# A helical minibinder on a TetR-type regulator

The target is a protein containing a TetR C-terminal domain of the Proteobacteria type, and the sequence here may be only one domain of it. The binding site is a helical surface on which leucines and a phenylalanine lie among charged and polar side chains, many of them basic.

Target sequence: MSESLNDESLNAFNQRLFSLAQTLKIDAWVPENQVMDRVALSFRKLLNFLAQHPSETQQTLLVFPAVHKTRDELVAIVQGIFAEAQQNGVFREDISVALLAQFFTAMLLQMVQIPADPAGRHQQSLAAARLFCKGAWLGEDFASPED

Starting binder, 65 residues: NFLEEVREEVKKMSRDELKEAIEIVEDLLEEIFREYPYDDPEGIPIIIRLDKILQMLDSALIDMQ

The predicted pose of the binder on its target:
């Protein structure tokens, strides 16, 4: 049997996580290629933080009895940021901001469960940002040149 | 060592200096992402160092509030 961290330690961890999530920036006037870079940075900041606190991450975000409250609070912060981005024309309008925030958070929490060193987390964050921003389907125009 | 020197300098920084430094490091990371695409082994050590610096800066700013 493993020992649980106490409520005071988990609350402190959650407050630091939420404060870090508030620092994520997606601005309306950013060139298209910089939007994906900022999403990648956003994934990476959170992923690195969570990876450095594995016990707290496990207990507040991944273990069933506590998961919904902390996860819902994180989603709400991300949703507020994404709502501003959508209002400013950065994000597409045919997917709701609530779903975008759920997708971002789901990808983050799944990635934190994959064992990775710092180089692996860099590659994970770039891949997640590419999938989130561009999707997986190459489409009929898959041969379009990239400049 | 270099990271310890950075840690000591971060402790001396004001809130405004921390915000400015964070923006600079974030801009550098963004530039490095474009110059060294994922899977480029030359970019990875640079990115890891910038990540550590950014983590120190973010942590210091959060601790002020």
């Amino acid at each position: 049997m493993s020992e649980s961290l106490n409520d005071e330690s988990l609350n402190a961890f959650n407050q630091r996580l939420f404060s870090l999530a508030q620092t994520l920036k997606i601005d309306a006037w950013v060139p298209e290629n910089q939007v994906m870079d900022r999403v990648a940075l956003s994934f990476r900041k959170l992923l690195n933080f969570l990876a450095q606190h594995p016990s707290e991450t496990q207990q507040t975000l991944l273990v069933f009895p506590a998961v919904h409250k902390t996860r819902d609070e994180l989603v709400a912060i991300v949703q507020g940021i994404f709502a501003e981005a959508q209002q400013n024309g950065v994000f597409r309008e045919d997917i709701s901001v609530a779903l975008l925030a759920q997708f971002f958070t789901a990808m983050l929490l799944q990635m934190v469960q994959i064992p990775a060193d710092p180089a692996g987390r860099h590659q994970q964050s770039l891949a997640a940002a590419r999938l989130f921003c561009k999707g997986a389907w190459l489409g009929e125009d898959f041969a379009s040149p990239e400049d | 060592n270099f990271l310890e020197e950075v840690r000591e300098e971060v402790k001396k920084m004001s809130r405004d200096e921390l915000k400015e430094a964070i923006e600079i490091v974030e801009d550098l990371l963004e530039e490095i992402f474009r110059e060294y695409p994922y899977d480029d082994p030359e970019g990875i050590p640079i990115i890891i160092r910038l990540d550590k610096i950014l983590q120190m800066l973010d942590s210091a700013l959060i601790d002020m509030q």

The binder meets this surface with helix 2, helix 3 and the loop between them. Each trial changes the current lead, the best design so far, and is compared with it. All structures and effects on binding are computed, not measured.

## Helix 3 near the target's Phe49

Gln55→Leu replaces a helix 3 residue that hydrogen-bonds to the target's Gln52. The variant's predicted grip is about the same as before, and the starting design remains the lead. Leucine rests against Gln52, while several contacts elsewhere lapse, including the binder's Arg34 salt bridge to the target's Asp37. The hydrogen bond at position 55 appears dispensable.

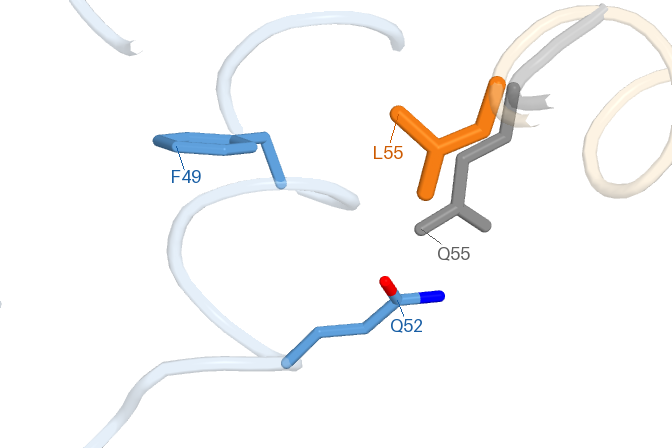
Gln55→Leu beside the target's Phe49 and Gln52, with the old side chain gray, the new one orange and target residues blue. Here and below, any dashes link polar atoms that lie close in one sampled model; the text counts only contacts that most of the models share.

Ser59→Met, one turn along, removes a hydrogen bond to the target's Arg16. This binder is predicted to engage more tightly and becomes the current lead. Methionine reaches the target's Leu20 and Phe49, and covering that nonpolar patch is probably worth more than an exposed hydrogen bond.

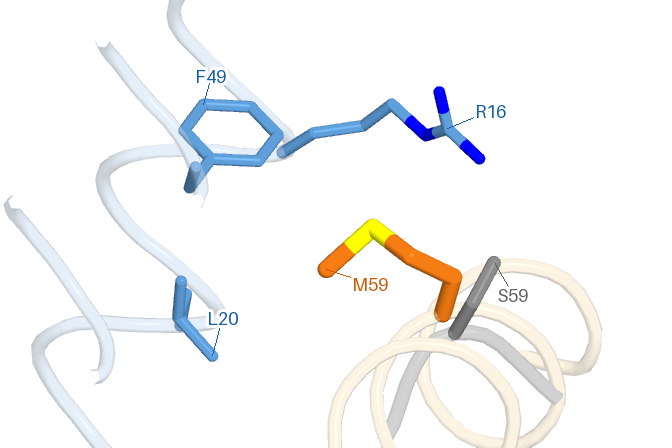
Ser59→Met with the target's Arg16, Leu20 and Phe49.

Gln55→Ser/Met59→Glu alters both positions. In this lead, Gln55 only grazes the target's Asn48, Phe49 and Gln52, while Met59 covers Leu20 and Phe49. The pair is predicted to make a poorer binder and is dropped. Serine hydrogen-bonds to Gln52 and glutamate pairs with the target's Arg16, but the binder's Tyr38 loses a backbone hydrogen bond to the target's His122. Uncovering the nonpolar patch is a plausible cost, though neither change is tested alone.

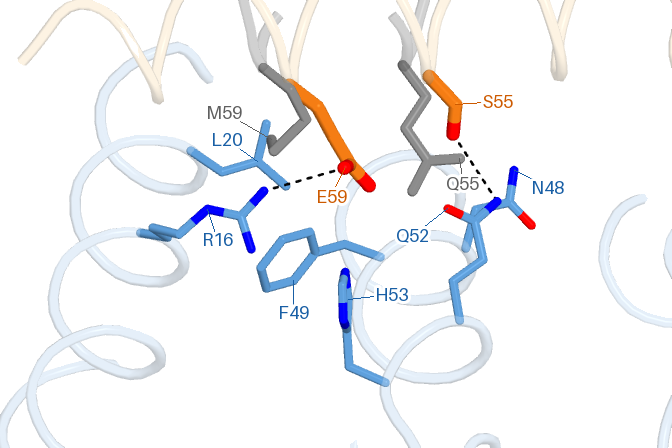
Gln55→Ser/Met59→Glu with the target's Arg16, Leu20, Phe49 and Gln52.

## Helix 2 near the target's Leu41

Glu30→Phe replaces a helix 2 residue that lies against the target's Asp37 and forms a salt bridge with its Arg38. The modelled grip tightens, and this variant becomes the current lead. The ring lies across Asp37, Arg38 and Leu41, and the binder's Asp51 settles against the target's Arg44, although some other contacts lapse. Phenylalanine likely gains by burying more surface and removing a negative charge from beside Asp37.

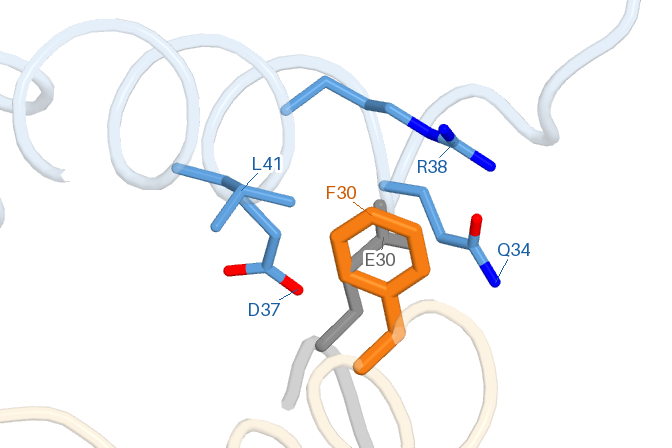
Glu30→Phe with the target's Gln34, Asp37, Arg38 and Leu41.

Leu29→Gly strips away a neighbouring side chain that only brushes the target's Leu41 and Arg44. The binder is expected to engage about as tightly as the current lead, which stays. Glycine makes no lasting contact, while the binder's Phe33 reaches the target's Leu126 and its Arg34 regains Asp37. Position 29 seems peripheral to recognition.

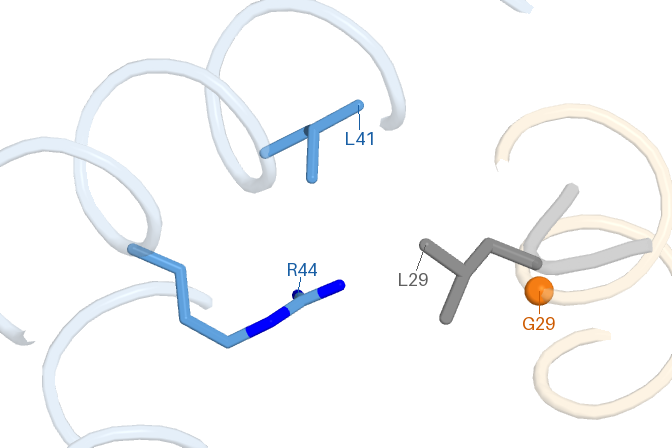
Leu29→Gly with the target's Leu41 and Arg44.

Phe30→Arg exchanges the ring covering the target's Asp37, Arg38 and Leu41 for a long, positive side chain. The prediction is a poorer binder, so phenylalanine stays. Arginine touches the same residues but brings its charge close to Arg38. Repulsion may outweigh the contacts gained nearby by the binder's Phe33 and Arg34.

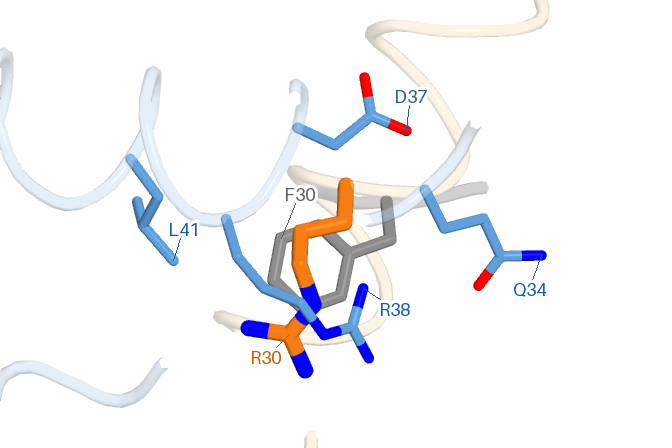
Phe30→Arg with the target's Gln34, Asp37, Arg38 and Leu41.

## The length of helix 3 and its neighbours on helix 2

Ile44→His changes a residue early in helix 3 that sits against the target's Ala119 and His122. The predicted grip is looser, and the change is set aside. Histidine keeps the His122 contact but loses Ala119. A flat, polar ring probably fits beside that small methyl group less well than a branched hydrocarbon does.

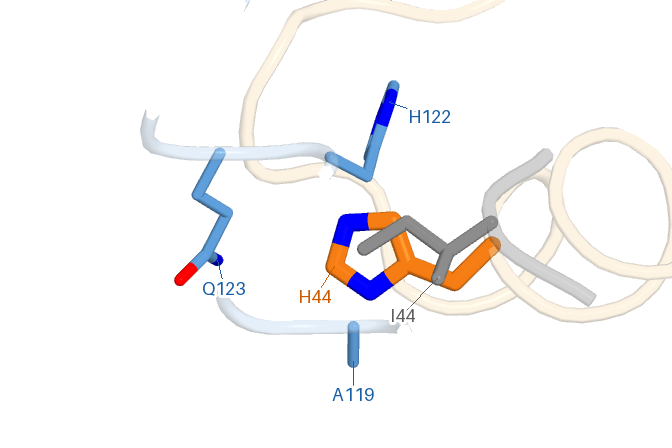
Ile44→His with the target's Ala119, His122 and Gln123.

Glu26→Val/Asp58→Ile replaces two acids that both form salt bridges with the target's Lys45. Glu26, on helix 2, also touches the target's Leu41, and Asp58, on helix 3, touches its Leu20. This binder is predicted to engage far less tightly and is discarded. Its placement is too uncertain for new contacts to be read. Depriving Lys45 of its acidic partners is a reasonable explanation, but the loss cannot be assigned to either change.

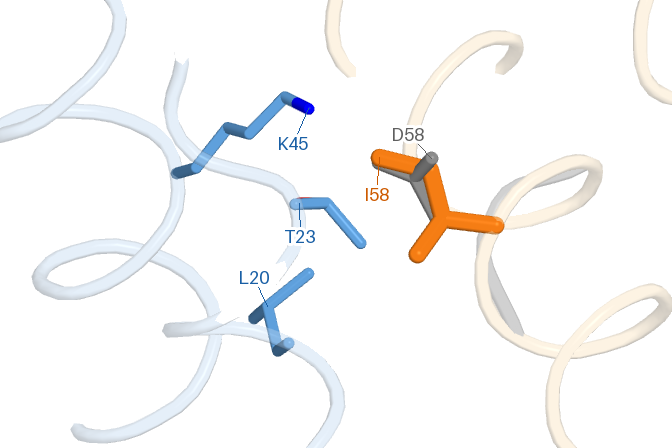
Asp58→Ile with the target's Leu20, Thr23 and Lys45, the variant laid onto the earlier design's pose.

Ile62→Met alters a residue near the end of helix 3 that rests on the target's Ser19 and Leu20. The computed result is a much poorer binder, and isoleucine is retained. Methionine touches the same residues, so the contacts do not explain the size of the drop. Isoleucine's compact, branched shape may matter.

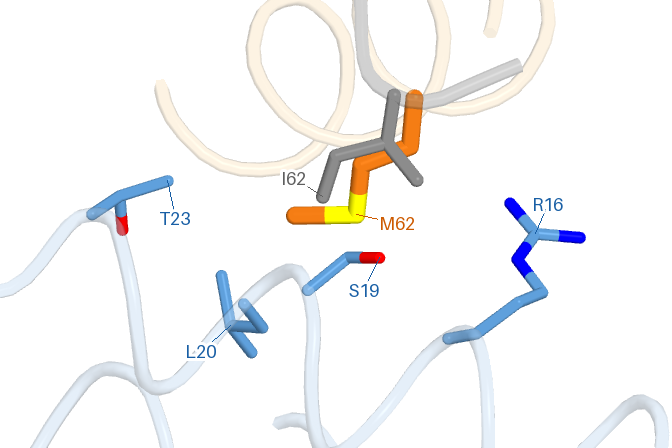
Ile62→Met with the target's Arg16, Ser19, Leu20 and Thr23.

Leu29→Met/Asp51→Leu combines a change at the lightly engaged position 29 with one in mid-helix 3, where Asp51 lies against the target's Arg44 and forms a salt bridge with it. The modelled grip loosens, and neither change is kept. Methionine reaches the target's Leu41, while leucine still touches Arg44 but cannot pair with its charge. The missing bridge is the likelier cause, although the trial does not isolate it.

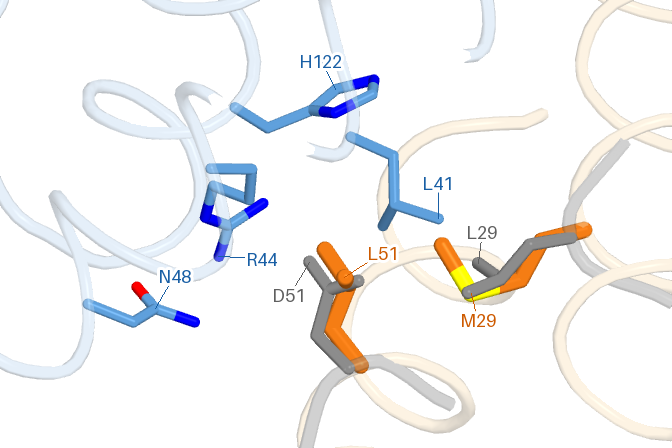
Leu29→Met/Asp51→Leu with the target's Leu41, Arg44, Asn48 and His122.

Gln55→Met returns to the glutamine, which in the current lead hydrogen-bonds to the target's Gln52. The binder is predicted to engage about as tightly, and the lead is unchanged. Methionine turns to the target's Asn48 and Phe49, apparently trading the hydrogen bond for packing of similar value.

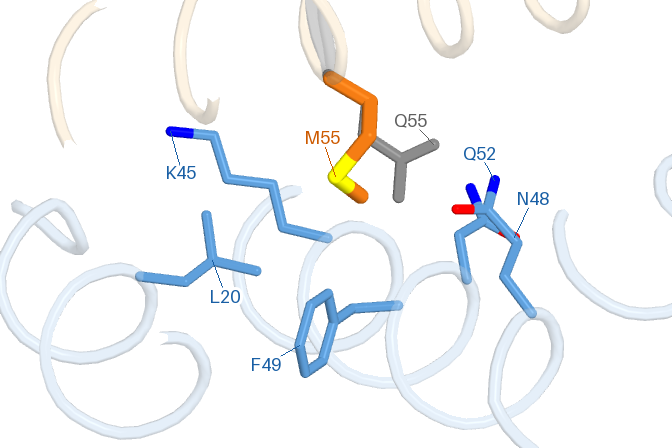
Gln55→Met with the target's Asn48, Phe49 and Gln52.

Asp51→Glu lengthens the acid paired with the target's Arg44 by one methylene group. The expected result is a poorer binder, so aspartate stays. Both the packing and the salt bridge persist, leaving no visible cause. The shorter acid may hold the pair in a better geometry.

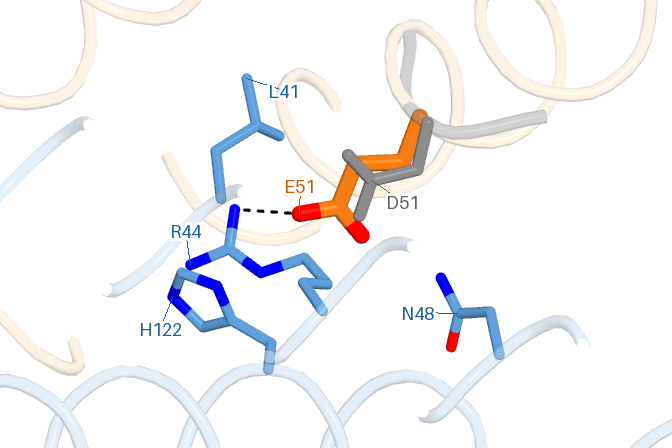
Asp51→Glu with the target's Leu41, Arg44, Asn48 and His122.

Ile62→Leu moves the branch point of the side chain resting on the target's Ser19 and Leu20. The predicted grip is looser, and the change is dropped. Leucine keeps those neighbours, but distant contacts shift: the binder's Phe33 moves from the target's Asp37 to Leu126, and its Asp51 packs less against Arg44. Together with the methionine result, this suggests that position 62 depends on shape as well as hydrophobicity.

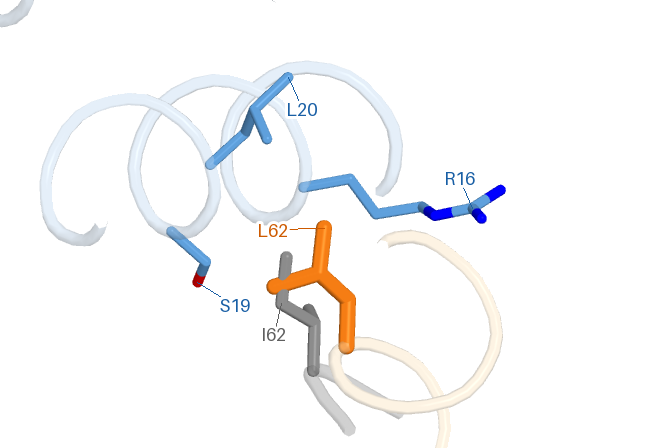
Ile62→Leu with the target's Arg16, Ser19 and Leu20.

Ile44→Glu puts an acid where isoleucine meets the target's Ala119 and His122. This binder is modelled as engaging less tightly and is not kept. Glutamate holds Ala119 and hydrogen-bonds to the target's Gln123, but loses His122. Like histidine, it keeps only part of isoleucine's footprint, which points to a preference for nonpolar bulk here.

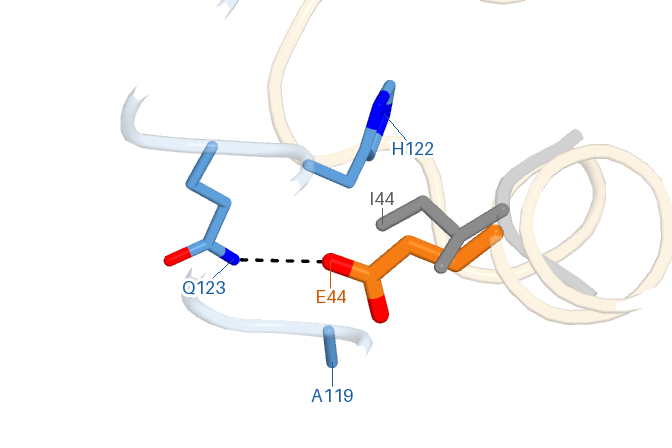
Ile44→Glu with the target's Ala119, His122 and Gln123.

Gln55→Asp shortens and charges the side chain that hydrogen-bonds to the target's Gln52. It is predicted to leave a poorer binder, and glutamine stays. Aspartate makes only glancing contact with Gln52. Since leucine and methionine are tolerated, the likely problem is a short, charged group that offers neither a hydrogen bond nor useful packing.

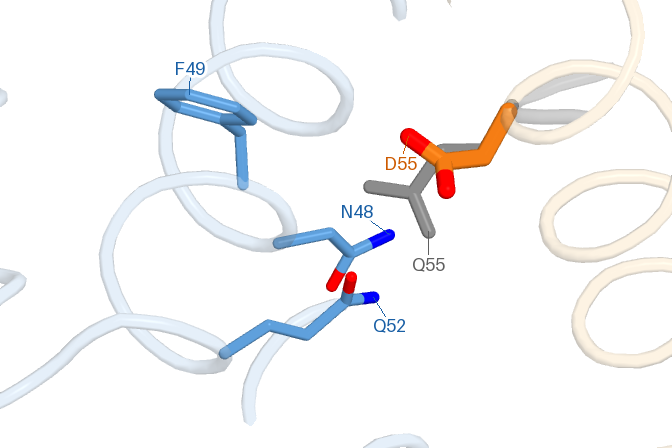
Gln55→Asp with the target's Asn48, Phe49 and Gln52.

Leu54→Asp replaces a mid-helix leucine that lies against the target's Lys45. The computed grip is far looser, and the change is rejected. Aspartate does form a salt bridge with Lys45, but in the lead that lysine already has the binder's Glu26 and Asp58 as partners. Another acid probably crowds like charges together while removing nonpolar cover from the lysine's hydrocarbon stem.

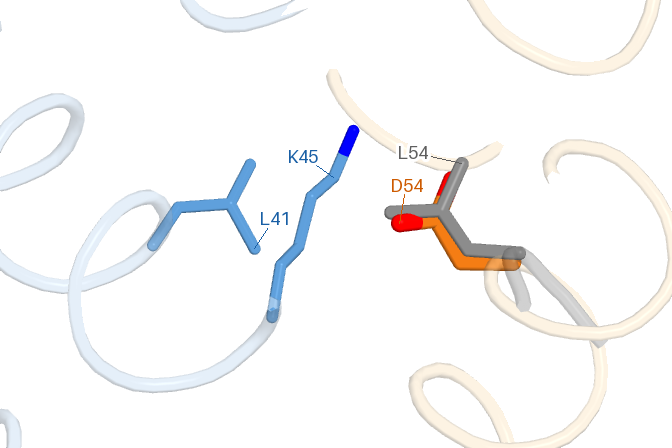
Leu54→Asp with the target's Leu41 and Lys45.

Asp63→Glu extends the acid at the end of helix 3 that pairs with the target's Arg16. The binder is predicted to engage less tightly, so aspartate is retained. The salt bridge survives, while far away the binder's Tyr38 loses contact with the target's Arg130. The longer side chain may shift the binder's seating, but the contacts do not establish this.

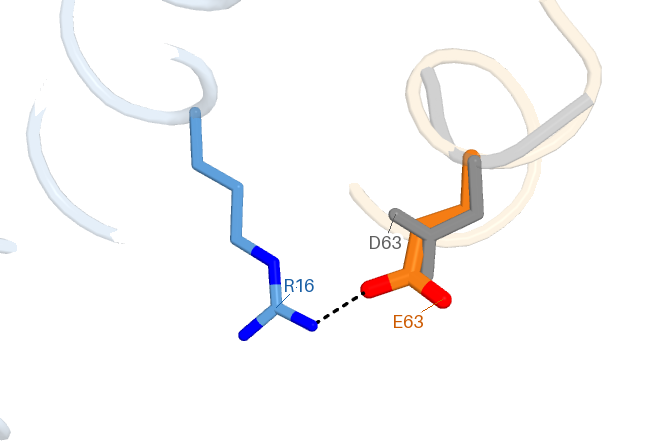
Asp63→Glu with the target's Arg16.

## The loop and its flanking helices

Phe33→His/Tyr38→Asp changes two aromatic residues. Phe33, on helix 2, touches the target's Asp37 and Arg44, and Tyr38, in the loop, lies against its Arg130. The pair is predicted to make a better binder and becomes the current lead. Histidine hydrogen-bonds to Asp37 and rests against both it and the target's Leu126. Aspartate forms a salt bridge with Arg130 and touches Leu126, with a backbone hydrogen bond to the target's Gln123. Each plausibly complements a nearby target charge, but their separate contributions are unknown.

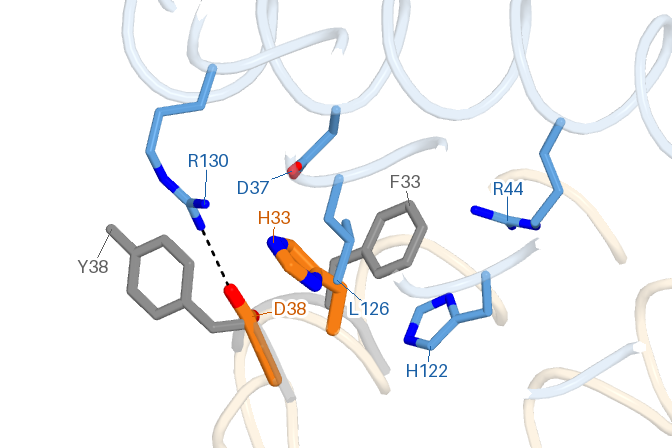
Phe33→His/Tyr38→Asp with the target's Asp37, Arg44, Leu126 and Arg130.

Gln55→Met is now made on this new lead, where the helix 3 glutamine still hydrogen-bonds to the target's Gln52. The predicted grip is essentially unchanged, and glutamine stays. Methionine again lies against the target's Asn48 and Phe49, suggesting the same even trade as before.

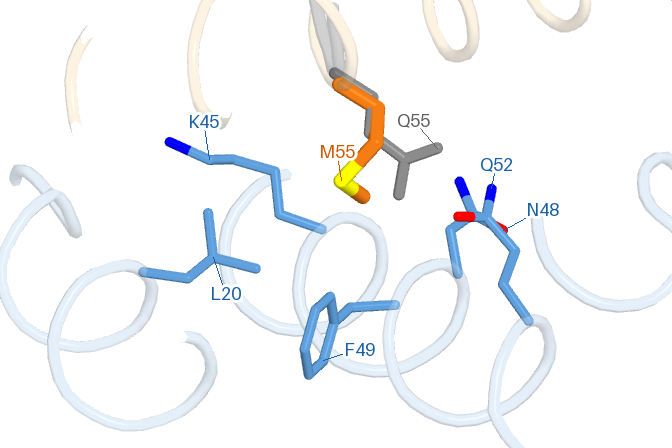
Gln55→Met with the target's Leu20, Asn48, Phe49 and Gln52.

## What the target wants from a binder

The best design carries Glu30→Phe/Phe33→His/Tyr38→Asp/Ser59→Met. It is predicted to bind far better than the starting design, and its interface is modelled with confidence.

Final binder: NFLEEVREEVKKMSRDELKEAIEIVEDLLFEIHREYPDDDPEGIPIIIRLDKILQMLDMALIDMQ

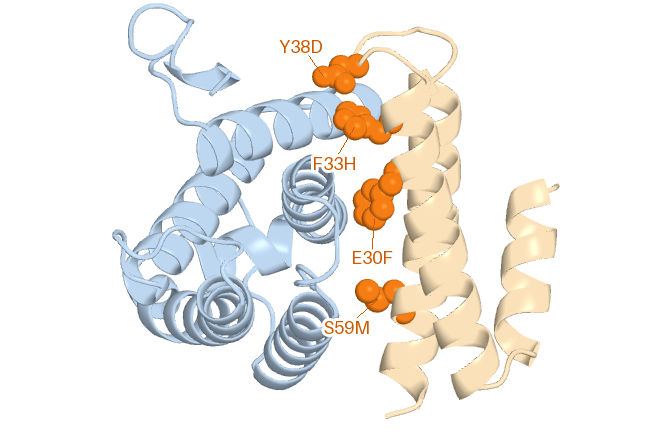
The whole final complex, with the target pale blue, the binder pale orange and the side chains that differ from the start as orange spheres.

The predictions favor nonpolar side chains over the target's hydrophobic patches: binder Phe30 across Leu41 and its neighbours, Met59 on Leu20 and Phe49, Leu54 against Leu41 and Lys45, Ile62 on Ser19 and Leu20, and Ile44 beside Ala119. The binder's Ile47 and Ile48 also contact the target, between them covering Pro118, Ala119 and His122, but remain untested.

Around this packing, the predictions favor acids facing the target's basic residues: binder Glu26 and Asp58 at Lys45, Asp51 at Arg44 and Asp63 at Arg16. At positions 51 and 63, aspartate fares better than glutamate. Binder Asp38 at the target's Arg130 and His33 at its Asp37 are favored as a pair. There is some freedom at position 29, which tolerates glycine, and at 55, which accepts glutamine, leucine or methionine.

The predictions disfavor a positive charge at binder position 30, polar residues at 44, aspartate at 55, removing the acids at 26 and 58 together, and even conservative replacements of Ile62. They also disfavor giving up nonpolar packing for a salt bridge, most clearly at position 54.